# Shaping a minibinder against a Hyphomicrobium primase-like domain

The target, a primase-like DNA-binding domain-containing protein from Hyphomicrobium: MGDKVEELGWQVATFAADRLHPDEYSCVGSSAVWEAYLAWCRERHAVPLAFAVFHNEFEKVAEAVGMKRRQVGAHVNYDGVRVESTVTA

The starting minibinder, 68 residues long: SREERALRFYILLYEYLLKEYRKFLEKNGGGDEETRRRLRAFLSALRRVFRRIVRYARLRRRRARAAA

Predicted starting complex, target first:
């Protein structure tokens, strides 16, 4: 019963593998992660998950890799990580 | 060190990817084209993360030898 989005879980894990990088001098907000995910989906011509579904799955990745989450007002920040932009000049 | 932190991050990510891969296989035993495409993409992600682990492990060993 806890696998209602199992196929989508692999997608979020793959996104993380492509775009997340450890960087002790960086932090990234949940909205910036979402924007990076949308860009990643566009490159793959994929339909993105609903935000709530993506966020729930990403939180699992964040916990697994030991990212420190910090609530900042209405937003979540993840310390010690940067998210790669897909833009190539 | 930067190498140690990167290794920990990527090793944990690799372990997470393997867990998700196993879940996917248990649920999707079919050989249809969409399943095969997703498996190929997922294995590519595993390979990329593995290469990062190897790279940082080599850098850590080089730095350890230089310090000795």
């Amino acid at each position: 019963m806890g696998d209602k989005v199992e196929e989508l879980g692999w997608q979020v894990a793959t996104f993380a593998a492509d775009r997340l990088h450890p960087d002790e001098y960086s932090c990234v907000g949940s909205s910036a992660v979402w924007e990076a995910y949308l860009a990643w989906c566009r490159e793959r011509h994929a339909v993105p998950l609903a935000f709530a579904v993506f966020h729930n799955e990403f939180e699992k990745v964040a916990e697994a890799v030991g990212m420190k989450r910090r609530q900042v007002g209405a937003h979540v920040n993840y310390d010690g990580v940067r998210v790669e932009s897909t833009v190539t000049a | 060190s930067r190498e140690e932190r990167a290794l920990r991050f990527y090793i944990l990510l690799y372990e997470y990817l393997l867990k998700e891969y196993r879940k996917f296989l248990e649920k999707n035993g079919g050989g249809d084209e969409e399943t095969r495409r997703r498996l190929r993409a997922f294995l590519s992600a595993l390979r990329r993360v593995f290469r990062r682990i190897v790279r940082y492990a080599r850098l850590r060993r080089r730095r350890a030898r230089a310090a000795a």

The site has a nonpolar middle, formed by target Ala13, Ala16, Ala17, Val61, Ala64 and Val65. To one side, target Leu20, Pro22, Met67 and Val81 cluster near a loop carrying Asp23 and Glu24. To the other, target Trp10 sits on a helix with the acidic Glu6 and Glu7. The binder lays two helices across this surface.

All structures here are computed, and every verdict on binding comes from a prediction about the interface, not a measurement. Each design makes a few swaps in the parent sequence, meaning the best binder so far, and is compared with it.

## The rim and its polar contacts

What happens with Ile11→Thr in the first helix and Arg37→Glu in the second?

Prediction: The effect is neutral, and the parent sequence stays. Neither position has a steady contact with the target before or after, which probably explains why added polarity at one and a reversed charge at the other are tolerated.

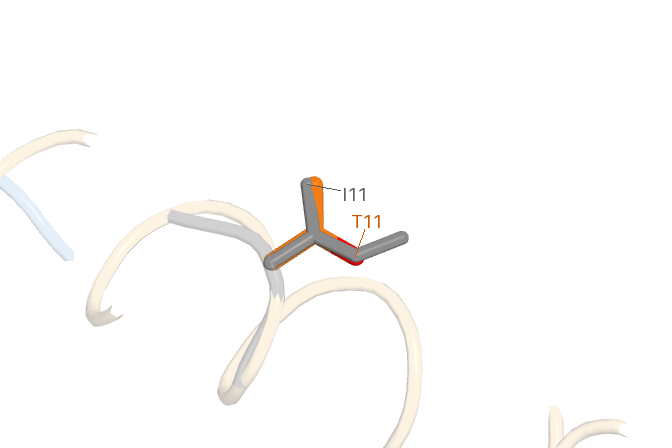
Ile11→Thr, with the old side chain gray and the new one orange; target residues, blue in the close-ups, are too distant to appear here. Each close-up shows one of several predicted models, with close polar atoms joined by dashes; the text goes by what most predictions agree on, which may be fewer bonds.

What about Arg5→His, early in the first helix, with Asn28→His in the connecting loop?

Prediction: There is no clear change, and neither swap is kept. Binder Arg5 forms a salt bridge with target Glu24, whereas His5 rests against target Pro22, Asp23, Glu24 and Gly80 and hydrogen-bonds to the Gly80 backbone. Binder His28 only grazes target Glu7, and binder Tyr10 loses its hydrogen bond to target His21. Gains and losses may cancel.

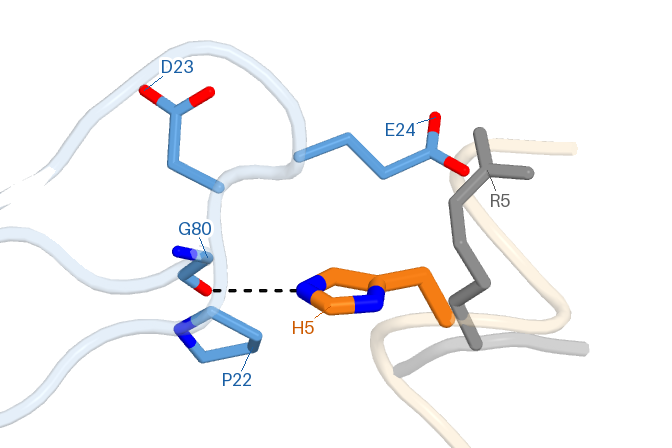
Arg5→His beside target Pro22, Asp23, Glu24 and Gly80.

How does a design with Tyr10→His and Arg48→Met, one on each helix, fare?

Prediction: The effect is strongly negative. Binder Tyr10 touches target Pro22 and hydrogen-bonds to His21, and the smaller histidine does neither. Binder Met48 lies against target Ala17 and Asp18 but cannot replace arginine's salt bridge to Asp18. Binder Phe9 also loses target Leu20 and Val81. Either swap could be responsible.

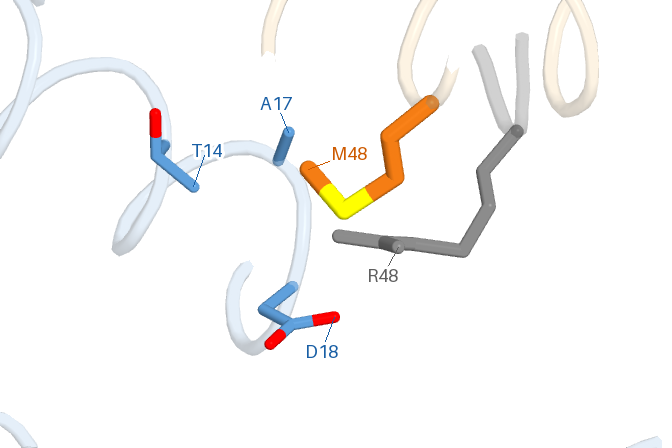
Arg48→Met with target Thr14, Ala17 and Asp18.

What follows from Leu12→Met in the first helix and Arg52→Lys in the second?

Prediction: This pair has a negative effect. Binder Met12 meets target Val65 just as leucine does. Binder Arg52 donates a hydrogen bond to the backbone of target Ala17, while lysine merely brushes that area. Losing the guanidinium group's reach is a plausible cause, though the swaps are not tested apart.

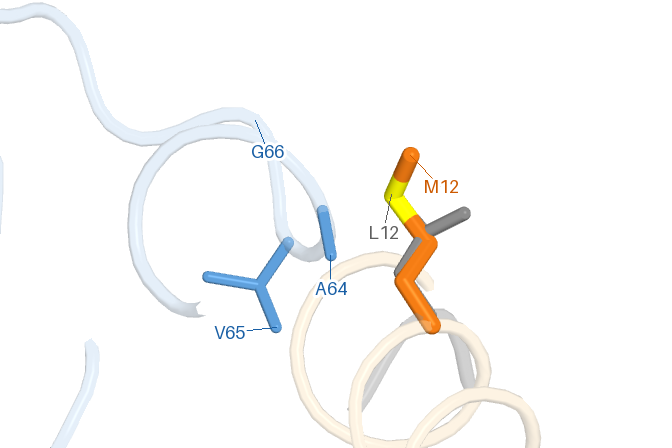
Leu12→Met near target Ala64, Val65 and Gly66.

What if Arg5→His comes with Phe42→Leu in the second helix?

Prediction: The effect is positive, and this design becomes the parent sequence. Binder His5 again trades the salt bridge for a fit against the target's loops and a hydrogen bond to the Gly80 backbone, while binder Ala6 reaches target Pro22. Binder Leu42 keeps phenylalanine's contact with target Trp10. Since the earlier His5 design is neutral, the smaller leucine may suit Trp10 better, or the two swaps may help in combination.

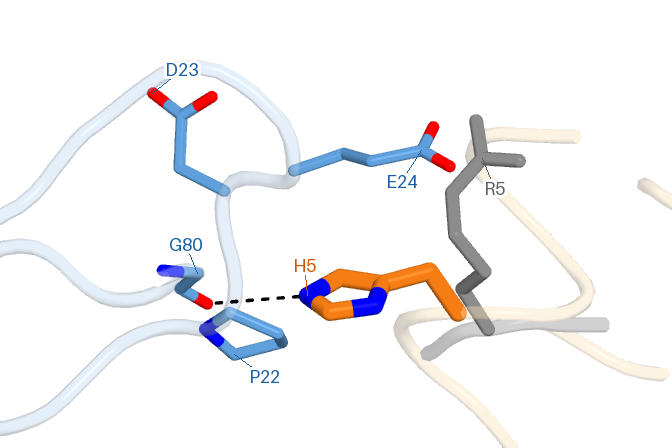
Arg5→His among target Pro22, Asp23, Glu24 and Gly80.

## The nonpolar middle

What do Leu12→Val, Leu13→His and Leu17→Tyr do in the first helix?

Prediction: The effect is large and negative, and the binder cannot be placed reliably on the target. In the parent sequence, these leucines cover target Ala13, Ala16, Ala17 and Val65. Such small nonpolar side chains offer a polar ring no hydrogen-bond partner and probably leave little room between the helices, but there are no dependable new contacts to confirm this.

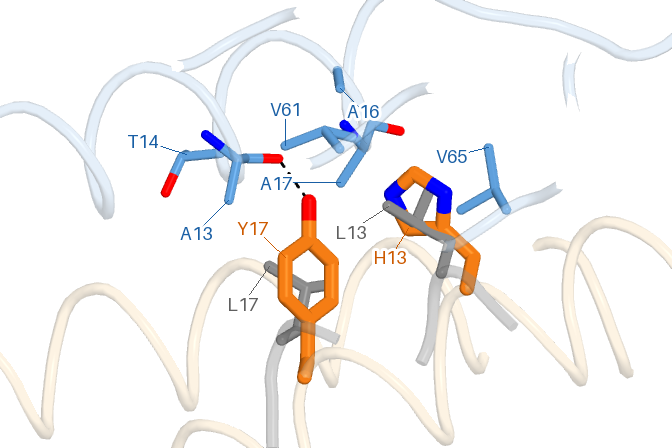
Leu13→His and Leu17→Tyr with target Ala13, Ala16, Ala17 and Val65.

How do Phe9→Ser and Leu13→Ile, a helical turn apart, play out?

Prediction: They have a strongly negative effect. Binder Phe9 spans target Pro22, Val65, Met67 and Val81, while serine reaches only Pro22. Binder Ile13 retains target Ala17 and Val65 but loses Ala16. Removing the ring probably leaves a nonpolar hollow unfilled, and isoleucine's branching near the backbone may add to the cost.

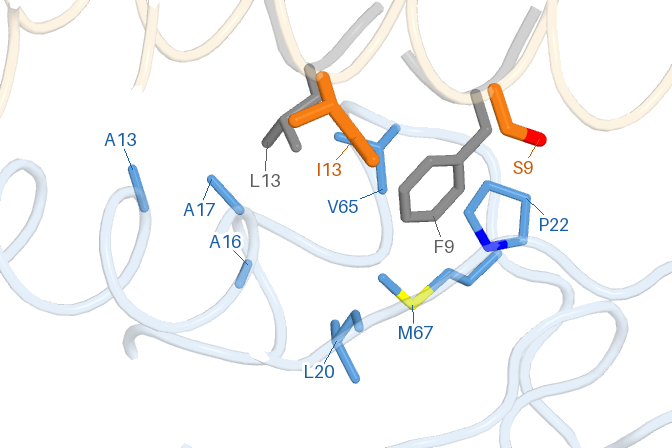
Phe9→Ser and Leu13→Ile with target Ala16, Ala17, Pro22, Val65 and Met67.

What comes of Tyr16→Leu in the first helix, with Glu33→Pro and Ser44→Arg in the second?

Prediction: The effect is positive, and all three swaps enter the parent sequence. Binder Leu16 touches target Ala13, Val61 and Ala64, as tyrosine does, and binder positions 33 and 44 make no lasting contact either way. The contacts therefore do not explain the gain. Leucine may fit the nonpolar patch more comfortably, or proline may favor the start of its helix.

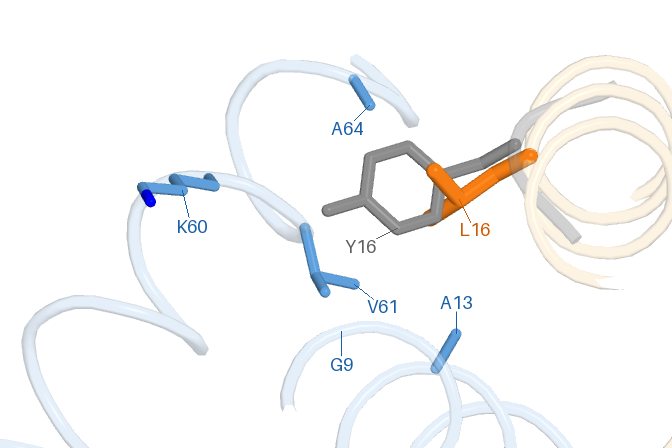
Tyr16→Leu facing target Ala13, Lys60, Val61 and Ala64.

What do Leu12→Tyr and Lys23→Tyr bring to the first helix?

Prediction: The result is about level, so neither is retained. Binder Tyr12 stays on target Val65. Binder Tyr23 newly reaches target Glu6 and Glu7, hydrogen-bonding to the latter. Meanwhile binder Leu16 loses target Ala64, and binder Glu20 loses a hydrogen bond to the target Trp10 backbone, which may offset the additions.

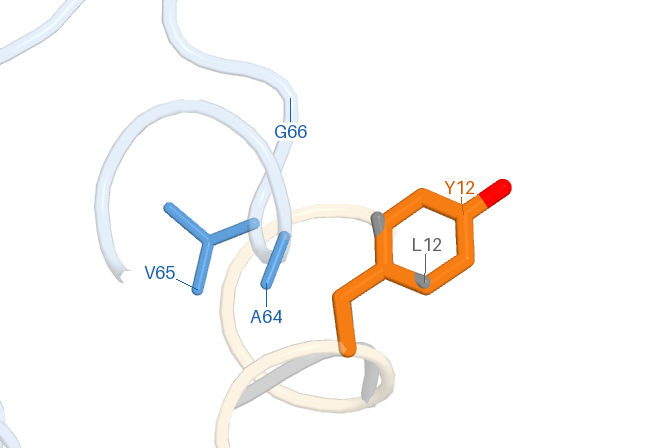
Leu12→Tyr next to target Ala64, Val65 and Gly66.

What happens when Leu13→Arg in the first helix accompanies Arg38→Leu in the second?

Prediction: A large negative effect results, with no trustworthy model of the complex. In the parent sequence, Leu13 sits in the nonpolar middle, where a buried charge would probably be costly. Binder Arg38 lies against target Trp10 and forms a salt bridge with Glu7, which leucine cannot make. Both swaps may contribute.

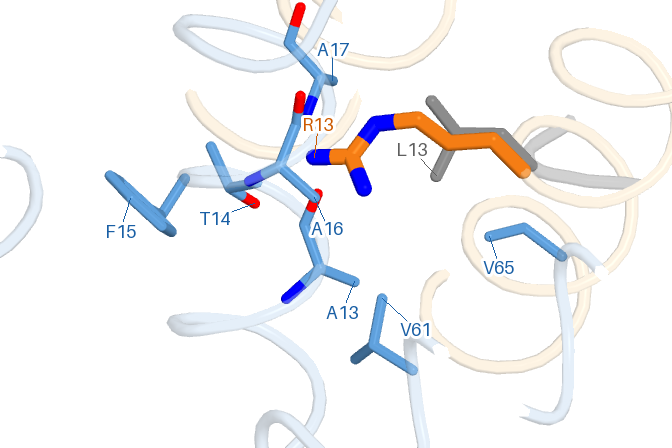
Leu13→Arg, overlaid on the parent sequence's pose, with target Ala13, Ala16, Ala17, Val61 and Val65.

## From the loops to the helical face

And if Arg38→Leu is paired with His5→Asn?

Prediction: Here the effect is negative. Binder Leu38 keeps target Trp10 but gives up the salt bridge to Glu7. Binder Asn5 only skims target Glu24, losing histidine's loop packing and backbone hydrogen bond. The drop is milder than in the previous design, which suggests that Arg13 does much of the harm there.

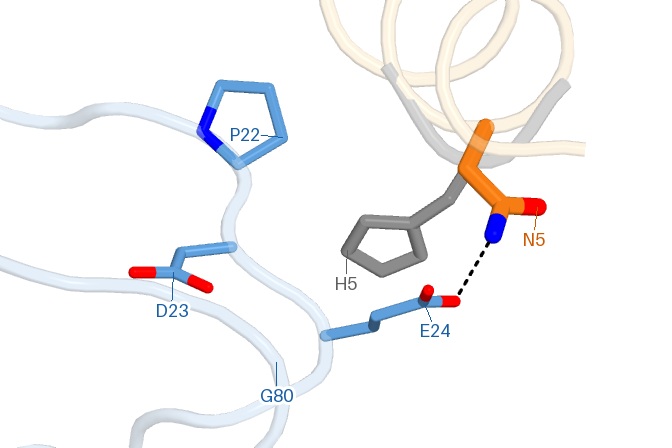
His5→Asn beside target Pro22, Asp23, Glu24 and Gly80.

How does the binder respond to Leu16→Phe and Lys23→Glu in the first helix, plus Arg61→Ala in the second?

Prediction: The combined effect is negative. Binder Phe16 meets the same target residues as leucine, Ala13, Val61 and Ala64, and the other two positions have no steady contact. Binder Phe9 loses target Met67, and binder Glu20 loses its hydrogen bond to target Trp10. A ring at position 16 may shift the helix, though the reduced positive charge could also matter near this acidic site.

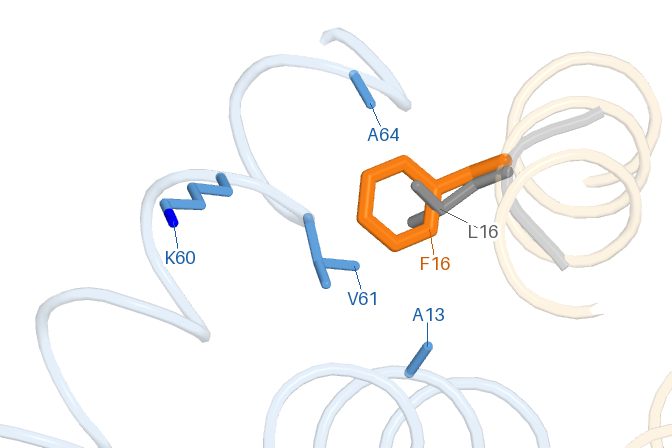
Leu16→Phe facing target Ala13, Lys60, Val61 and Ala64.

What about Lys27→Trp at the end of the first helix and Ala41→Thr in the second?

Prediction: The effect is neutral, leaving the parent sequence in place. Binder Lys27 has no steady partner, and tryptophan hardly reaches target Asp3. Binder Thr41 meets target Trp10 more fully than alanine does, but the extra bulk at this edge brings no evident benefit.

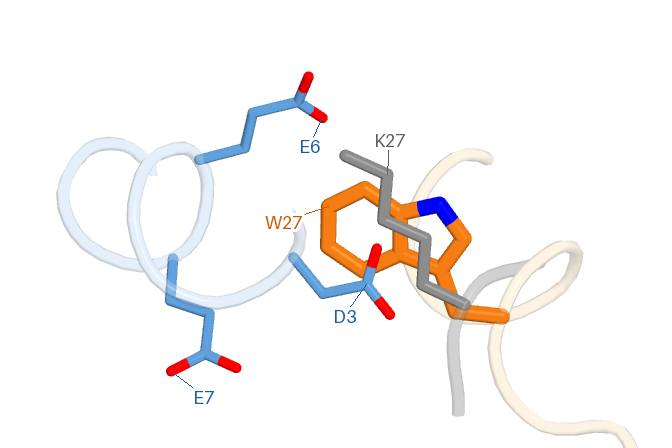
Lys27→Trp near target Asp3, Glu6 and Glu7.

Where do His5→Tyr, Ala6→Asn and Leu13→Met, all in the first helix, lead?

Prediction: Together they have a negative effect. Binder Tyr5 keeps the hydrogen bond to target Gly80 but loses Asp23. Binder Asn6 still touches target Pro22, and binder Met13 still covers target Ala16, Ala17 and Val65. Between them, binder Phe9 loses target Leu20 and Met67, so its new neighbors may be nudging it out of place.

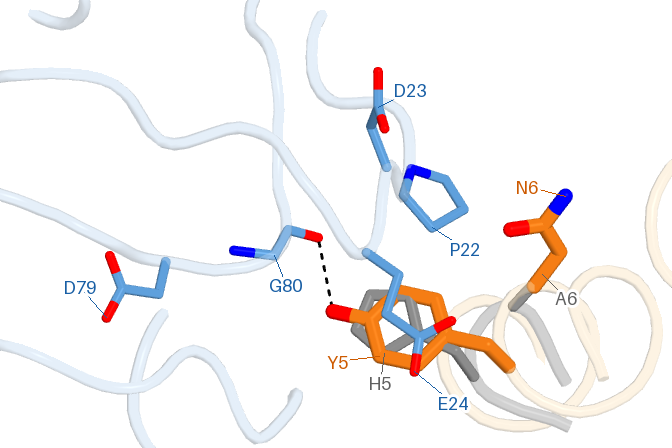
His5→Tyr and Ala6→Asn with target Pro22, Asp23, Glu24, Asp79 and Gly80.

What if Ala6→Asn comes with Phe9→Trp instead?

Prediction: The effect comes out negative. Binder Asn6 remains on target Pro22, and binder Trp9 touches target Leu20, Pro22, Val65, Met67 and Val81, just as phenylalanine does. The contacts offer no explanation. The larger ring may crowd the hollow, or asparagine, shared with the previous design and less helix-friendly than alanine, may be responsible.

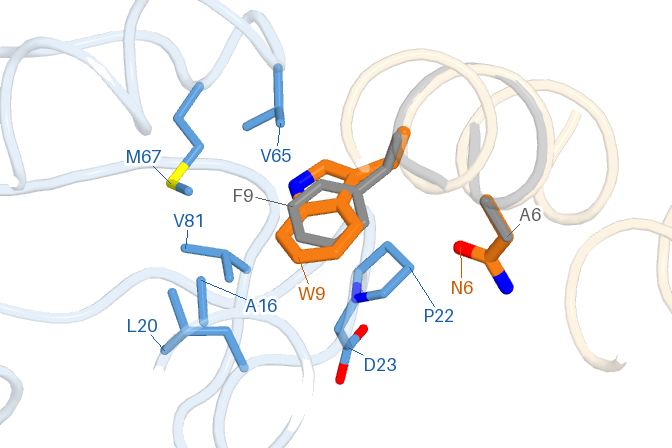
Phe9→Trp and Ala6→Asn with target Leu20, Pro22, Val65, Met67 and Val81.

## Around target Trp10

What do Glu20→Leu and Phe24→Ala do, late in the first helix?

Prediction: Their effect is positive, and both join the parent sequence. Binder Glu20 lies against target Gly9 and Trp10 and hydrogen-bonds to the Trp10 backbone, whereas leucine simply rests against Trp10. Binder Ala24 gives up phenylalanine's contact with target Glu7. Nearby, binder Lys23 gains a salt bridge to target Glu6, and binder Arg38 and Ala41 settle against target Glu7 and Trp10, respectively. Removing an acid near the target's glutamates may help, as may clearing a bulky ring.

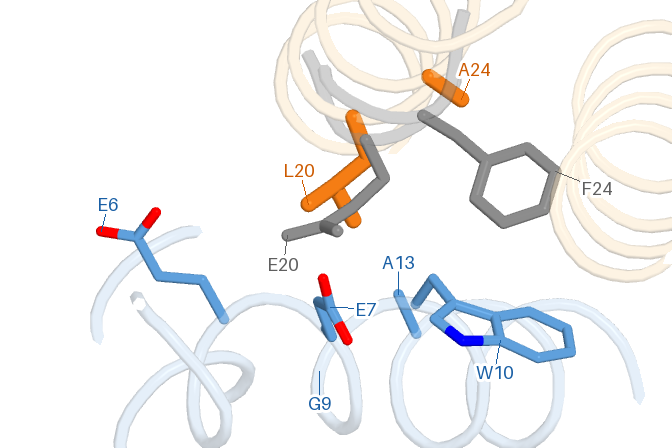
Glu20→Leu and Phe24→Ala with target Glu6, Glu7, Gly9, Trp10 and Ala13.

How do Leu16→Ala and Leu20→Met, on neighboring turns of that helix, fare?

Prediction: The outcome is essentially unchanged, and the parent sequence stands. Binder Ala16 loses leucine's contacts with target Val61 and Ala64. Binder Met20 keeps target Trp10 and extends to Gly9 and Ala13, so the longer side chain may compensate for its shortened neighbor.

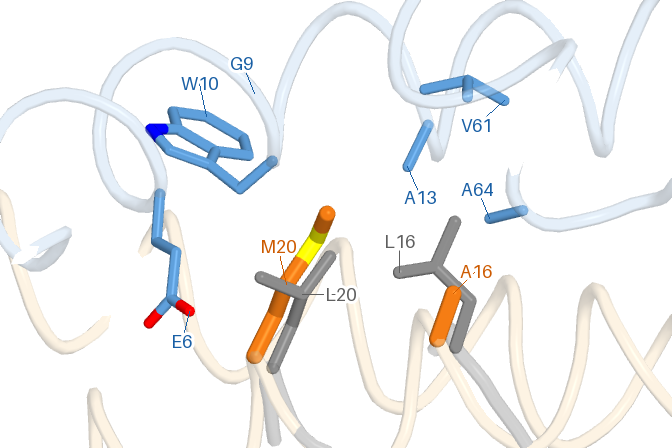
Leu20→Met and Leu16→Ala with target Gly9, Trp10, Ala13, Val61 and Ala64.

## The whole interface

The best design overall: SREEHALRFYILLYELLLKLYRKALEKNGGGDPETRRRLRALLRALRRVFRRIVRYARLRRRRARAAA

It carries Arg5→His, Tyr16→Leu, Glu20→Leu, Phe24→Ala, Glu33→Pro, Phe42→Leu and Ser44→Arg. Relative to the start, the predicted effect is strongly positive, and the interface is modelled with confidence.

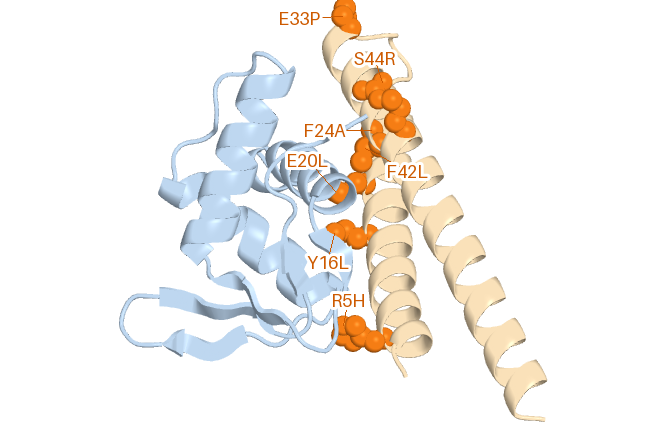
The final complex, with the target pale blue, the binder pale orange and the side chains that differ from the start as orange spheres.

What does this target want from a binder?

The predictions favor a nonpolar stripe along the first helix. Binder Phe9 sits among target Leu20, Pro22, Val65 and Met67, while binder leucines 12, 13, 16 and 17 cover the target's alanines and valines. Phe9 and Leu13 look especially worth keeping: every design that replaces either fares worse, although each includes other swaps. Binder position 12 can accept tyrosine, and position 16 appears to prefer an aliphatic side chain to a ring.

At one end, the favored design places His5 against the target's loops, with Ala6 and Tyr10 on target Pro22. At the other, it surrounds target Trp10 with binder Leu20, Arg38, Ala41 and Leu42, and keeps position 24 small. Basic side chains line the rim: binder Lys23 pairs with target Glu6, binder Lys27 and Arg38 with target Glu7, and binder Arg48 with target Asp18, while binder Arg52 hydrogen-bonds to the target Ala17 backbone.

The predictions argue against polar or charged side chains in the nonpolar middle, asparagine at binder position 6, and replacing binder Arg38, Arg48 or Arg52. They also give no reason to add bulk merely to touch more of the target, since designs can gain contacts without any improvement in predicted binding.